# Designing a minibinder for a Nocardioides putative cation efflux system protein

The target is a putative cation efflux system protein from Nocardioides, possibly just one domain of it.

Target sequence: MLDAQYLRLRWIGHRISAEAGILVDADLNLDTAHNIAHDVENRLFNDIPMLSGATIHVSPLPPVCRGKSNRTVHVG

Starting binder: GERTLEVEFYADPRKGRLTLTIRAGDRVYTRRFKLKSPKGFDILIAFAARIARAGPPAFAKAAKSAEESEWDRLLEKILAD

Predicted starting complex, target first:
């Protein structure tokens, strides 16, 4: 159901900035997709030491983006 | 400060394959793994956490080496089960 497309970590001094792309079922409603993105963000902060920021990009699975841009969900 | 380490995991879920790219100084190292589990994200986080705990100093020696075997040995140590 949830799958990862990528996870990138960049060190800035002693801190880490993370960016992740996740793939969710295309049939999920927006509230569920938002909650999944929020859970991913929480897991990154809980598990990766020195993490100071994270951005989660959400895309449908299977890829329905036929050369189009990914959809992005930001958790505030 | 300047960036000293960048790590990227990219998953191909159709192939069950993970590509790890590490940029340390002027060196770029790439390694591919087979993923036998549908829980690719859990593996990404576990690997990322282990690398983050090791931190940039752990990669300093490998970044100066011309030999990819130095990188292989380091990652084996860091990512060991």
């Amino acid at each position: 159901m949830l799958d990862a497309q990528y996870l990138r970590l960049r060190w800035i001094g002693h801190r880490i900035s993370a960016e992740a792309g996740i793939l969710v079922d295309a049939d999920l409603n927006l509230d569920t997709a938002h909650n999944i993105a929020h859970d991913v963000e929480n897991r990154l902060f809980n598990d990766i030491p020195m993490l100071s920021g994270a951005t989660i990009h959400v895309s449908p699975l299977p890829p329905v983006c036929r050369g189009k841009s990914n959809r992005t969900v930001h958790v505030g | 400060g300047e960036r000293t380490l960048e790590v990227e995991f990219y998953a191909d879920p159709r192939k069950g394959r993970l590509t790890l790219t590490i940029r340390a100084g002027d060196r770029v190292y790439t390694r591919r793994f087979k993923l036998k589990s549908p829980k690719g994200f859990d593996i990404l986080i576990a690997f990322a956490a282990r690398i983050a705990r090791a931190g940039p100093p752990a990669f300093a020696k490998a970044a100066k080496s011309a030999e990819e075997s130095e990188w292989d040995r380091l990652l084996e140590k860091i990512l060991a089960d």

All structures and binding effects here are computer predictions, not measurements.

## The first helix and first strand

Could changing binder alanine 49 to serine weaken the interaction? Unlikely; it should stay similar. In the first helix, Ala49 only grazes target Asp47, Ile48 and Pro49. Serine adds a hydrogen bond to the Asp47 backbone, with no evident benefit, so the starting design remains the parent sequence.

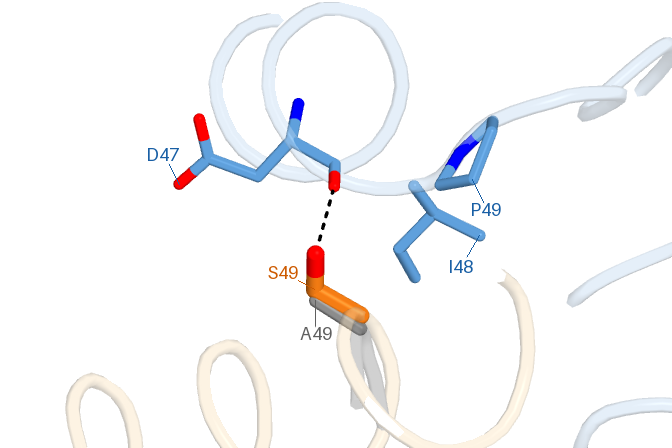
Alanine 49 to serine near target Asp47, Ile48 and Pro49, with the old side chain gray, the new one orange and target residues blue. Here and below, any dashes link polar atoms that lie close in one sampled model; the discussion ignores those that don't recur across predictions.

Is the effect of valine 7 to alanine plus aspartate 42 to isoleucine positive, negative, or null? Strongly negative, by prediction. In the first strand, Ala7 keeps the backbone hydrogen bond to target Leu9 but loses valine's packing against target Trp11. On the helix, Ile42 cannot maintain the salt bridge to target Arg43. Either loss could matter, and both replacements are dropped.

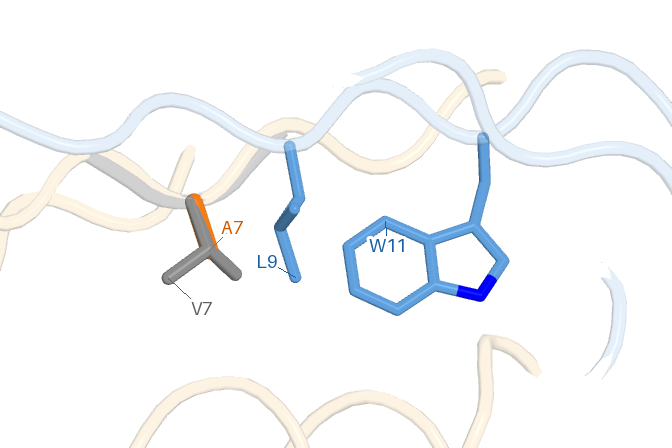
Valine 7 to alanine, with target Leu9 and Trp11.

With alanine 11 to isoleucine and alanine 49 to serine, would you expect a stronger or weaker binder? Stronger, in the model, and this becomes the parent sequence. Ile11 retains the strand's backbone bond to target Gln5, while binder Phe9 and Ala48 gain packing against target Leu7 and Ile48, respectively. Since Ser49 alone changes little, isoleucine probably contributes, perhaps because branched side chains favor strands.

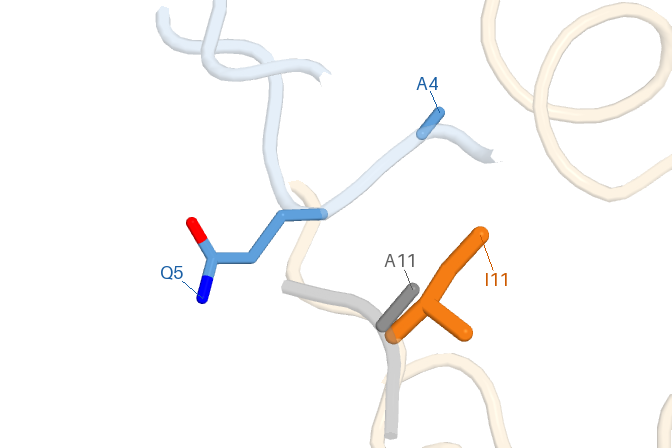
Alanine 11 to isoleucine, with target Ala4 and Gln5.

Does valine 7 to proline weaken binding? Yes, the predicted drop is large. Proline lacks the amide hydrogen used in strand pairing. The backbone bond to target Leu9 disappears, and position 7 takes over from binder Leu5 in bonding to target Trp11, suggesting a slipped strand. The parent sequence stays.

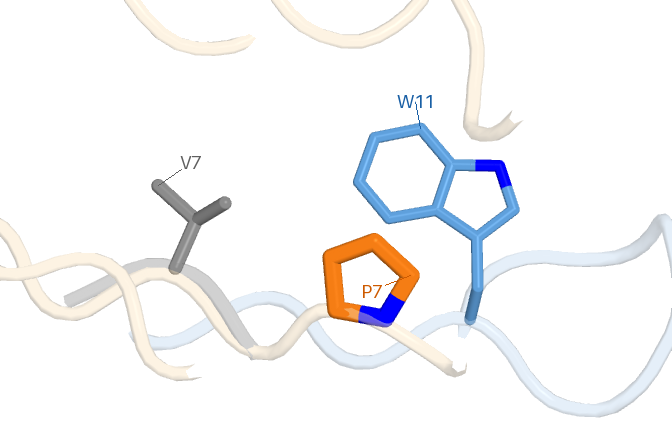
Valine 7 to proline near target Trp11, with the old binder overlaid on the new pose.

## The helical face and neighboring strand

What's the verdict on glycine 40 to proline? Indifferent: no real change is predicted. In the first helix, Gly40 has no lasting target contact, whereas proline rests against target Asp3. That peripheral touch apparently adds little, and it is not kept.

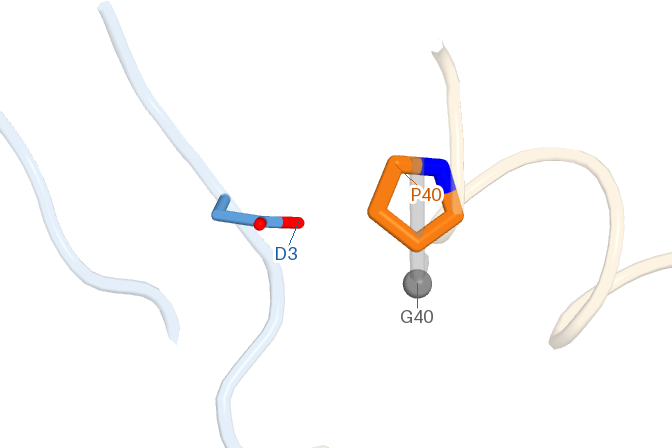
Glycine 40 to proline, with target Asp3.

Could leucine 44 to aspartate with proline 56 to leucine weaken the interaction? Yes, it likely weakens it greatly. Binder Leu44 packs against target Leu7, a contact aspartate loses. In the second helix, Leu56 retains contact with target Trp11 and adds Ile16. A charge on the helix's hydrophobic face is a plausible culprit, though this step cannot separate the replacements. Neither is kept.

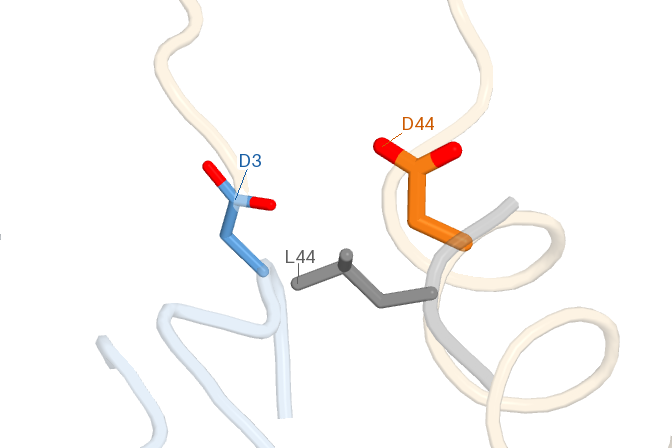
Leucine 44 to aspartate, with target Asp3 drawn and the old binder overlaid on the new pose.

Is the effect of leucine 5 to valine plus alanine 48 to glycine positive, negative, or null? The prediction is negative, so the parent sequence stands. Like leucine, Val5 packs against target Trp11 and bonds to its backbone. Gly48 only brushes target Ile48, where alanine fits snugly. Shorter side chains may fill the interface less well, and glycine may also loosen the helix.

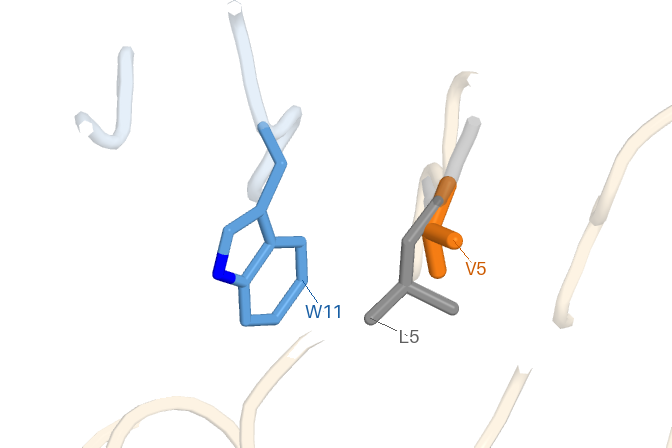
Leucine 5 to valine, with target Trp11.

Would glutamate 6 to proline with alanine 48 to isoleucine give a stronger or weaker binder? Far weaker, as modelled, and both are discarded. In the parent sequence, Glu6 forms a salt bridge with target Arg10, and Ala48 sits against target Ile48. The variant has no reliable pose, so its contacts are unknown. Proline might distort the strand, or isoleucine might crowd the interface.

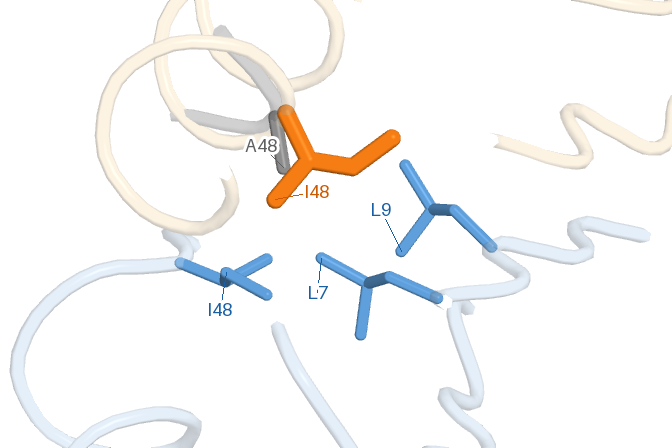
Alanine 48 to isoleucine, with target Leu7, Leu9 and Ile48.

## Along the paired strands

Does valine 7 to aspartate with phenylalanine 9 to serine weaken binding? Yes, severely, according to the prediction. Asp7 still touches target Trp11, but the backbone bonds to target Leu9 and Leu7 both vanish, as does Phe9's packing against Leu7. Polar side chains seem poorly suited to this hydrophobic stretch, and the pair is dropped.

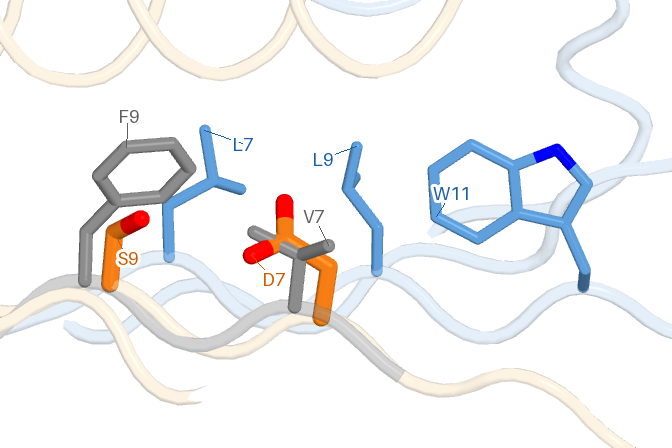
Valine 7 to aspartate and phenylalanine 9 to serine, with target Leu7, Leu9 and Trp11.

What's the verdict on leucine 5 to valine with arginine 53 to lysine? Unfavorable: much weaker predicted binding, and neither is kept. Val5 again preserves the contacts with target Trp11, while Lys53, on the first helix, packs against target Pro49, which arginine only grazes. These contacts do not explain the decline.

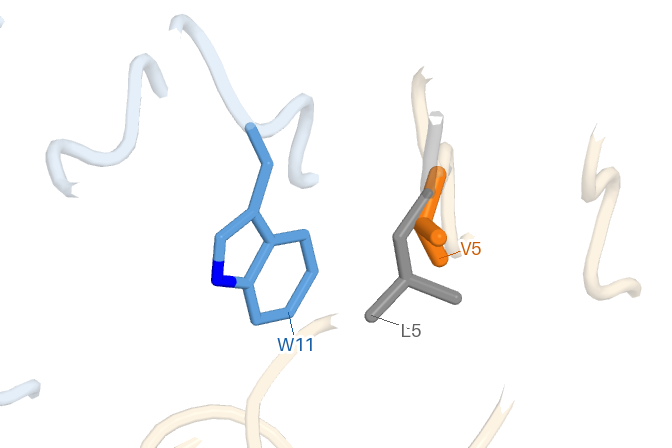
Leucine 5 to valine beside target Trp11.

Could tyrosine 10 to arginine with phenylalanine 41 to leucine weaken the interaction? Unlikely; it should strengthen it, and both enter the parent sequence. Position 10 shifts its packing from target Gln5 to Tyr6. Leu41 keeps target Ala4 and Val40 but releases Met1 and Arg43. Binder Leu44 and Ala48 gain target Tyr6 and Leu9, respectively, although Phe9 loses its packing on target Leu7. The helix may seat better, but neither replacement can take sole credit.

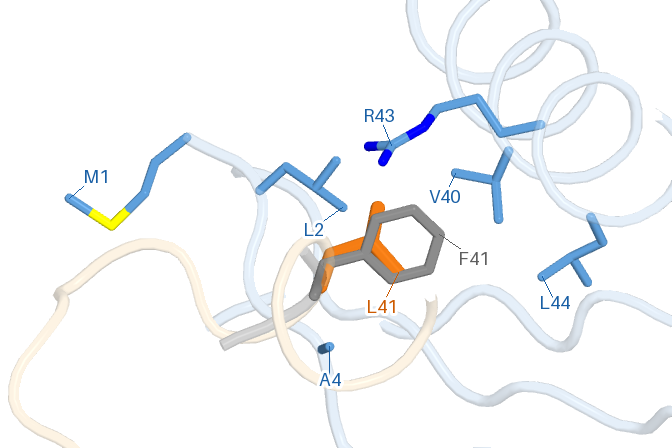
Phenylalanine 41 to leucine, with target Met1, Leu2, Ala4, Val40, Arg43 and Leu44.

Is the effect of leucine 5 to lysine plus arginine 53 to glutamine positive, negative, or null? Negative, in the calculation, so neither is adopted. Lys5 retains the contacts with target Trp11, and Gln53 still packs on target Pro49. The contacts offer no clear explanation, though leucine may cover an aromatic ring better than flexible, charged lysine does.

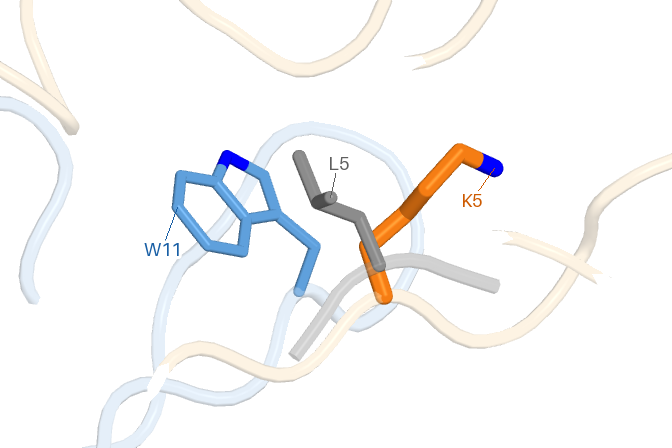
Leucine 5 to lysine, with target Trp11.

## The first helix and the loops

Would arginine 53 to threonine make a stronger or weaker binder? Neither; it is predicted to be comparable, and the parent sequence stays. Threonine barely reaches target Pro49, so arginine's packing there seems dispensable. This points to position 5 as the likelier problem in the earlier pairings, without proving it.

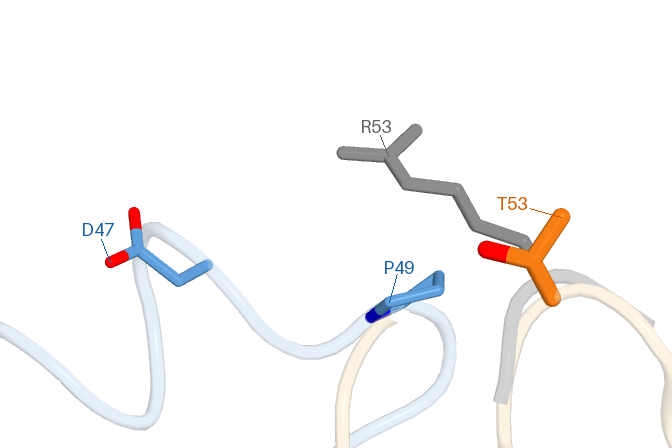
Arginine 53 to threonine, with target Asp47 and Pro49.

Does proline 13 to arginine weaken binding? No, it is predicted to strengthen it, and joins the parent sequence. Pro13, in the loop after the first strand, makes no persistent target contact. Arginine reaches target Asp3, packing against it and forming a salt bridge, which probably explains the gain.

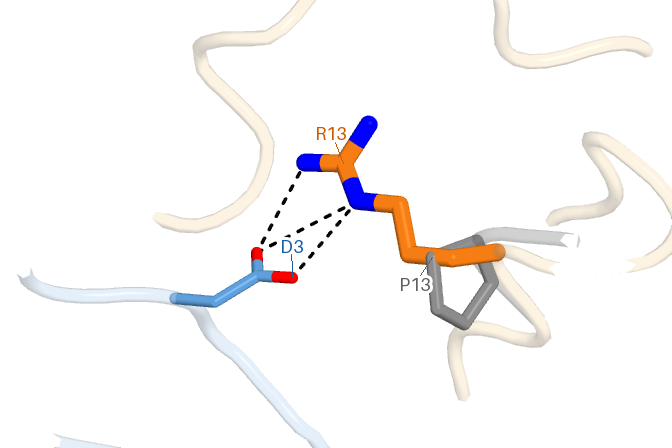
Proline 13 to arginine, with target Asp3.

What's the verdict on alanine 48 to arginine? Unfavorable: computed binding is far weaker, so alanine stays. Ala48 nestles against target Leu9 and Ile48. Arginine instead contacts target Leu7 and Leu44, bonds to the Arg43 backbone and forms a salt bridge with Asp47. Yet binder Leu41 loses target Ala4 and Val40, and binder Asp42 loses its bridge to Arg43. The bulky side chain seems to displace the helix.

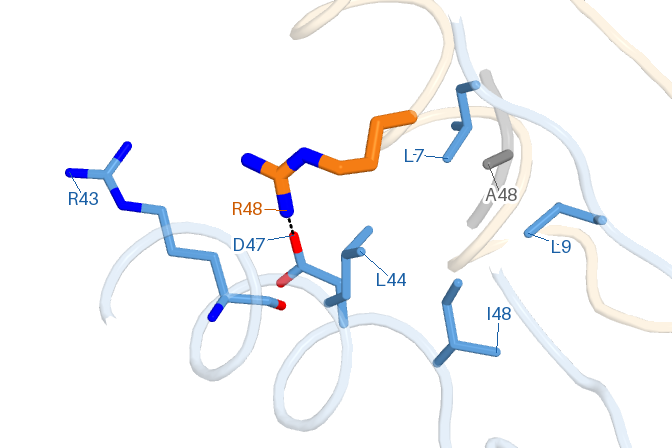
Alanine 48 to arginine, with target Leu7, Leu9, Arg43, Leu44, Asp47 and Ile48.

Could arginine 3 to proline weaken the interaction? Unlikely; it should stay similar. Neither residue holds a stable target contact from this loop position, which may explain the tolerance. Arginine is retained.

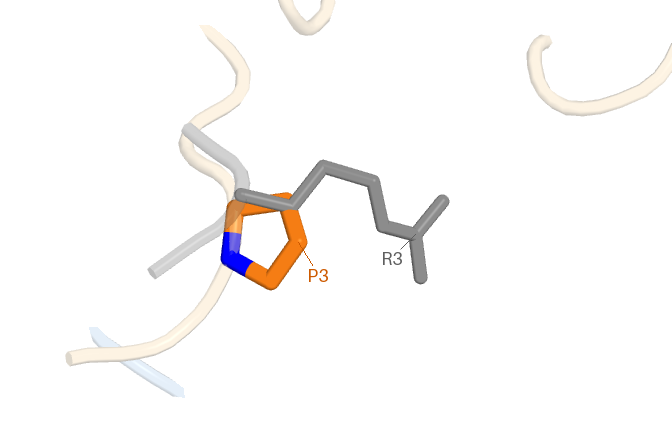
Arginine 3 to proline, with no target residue close enough to show.

## What the target wants

The best design carries Arg10, Ile11, Arg13, Leu41 and Ser49. It has a confidently modelled interface and is predicted to bind far better than the start.

Final binder: GERTLEVEFRIDRRKGRLTLTIRAGDRVYTRRFKLKSPKGLDILIAFASRIARAGPPAFAKAAKSAEESEWDRLLEKILAD

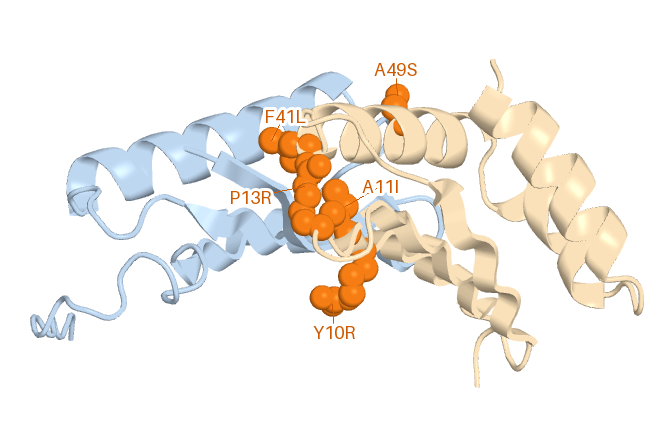
The whole final complex, with the target pale blue, the binder pale orange and side chains that differ from the start as orange spheres.

The predictions favor a binder strand whose positions 5, 7, 9 and 11 pair with the backbone of target Trp11, Leu9, Leu7 and Gln5. Hydrophobic side chains suit it, with Leu5 and Val7 covering target Trp11, followed by Phe9 and Ile11.

They also favor a closely fitted helix: binder Leu41, Leu44 and Ile45 provide hydrophobic packing, while small Ala48 fits against target Leu9 and Ile48. Around this core, binder Arg13, Glu8 and Asp42 complement target Asp3, Arg8 and Arg43, with the clearest evidence for Arg13. Binder positions 3, 40, 49 and 53 each tolerate a replacement.

The modelled results argue against proline within the paired strand, shorter or polar side chains in the hydrophobic core, and bulk at binder position 48, even when it brings a new salt bridge.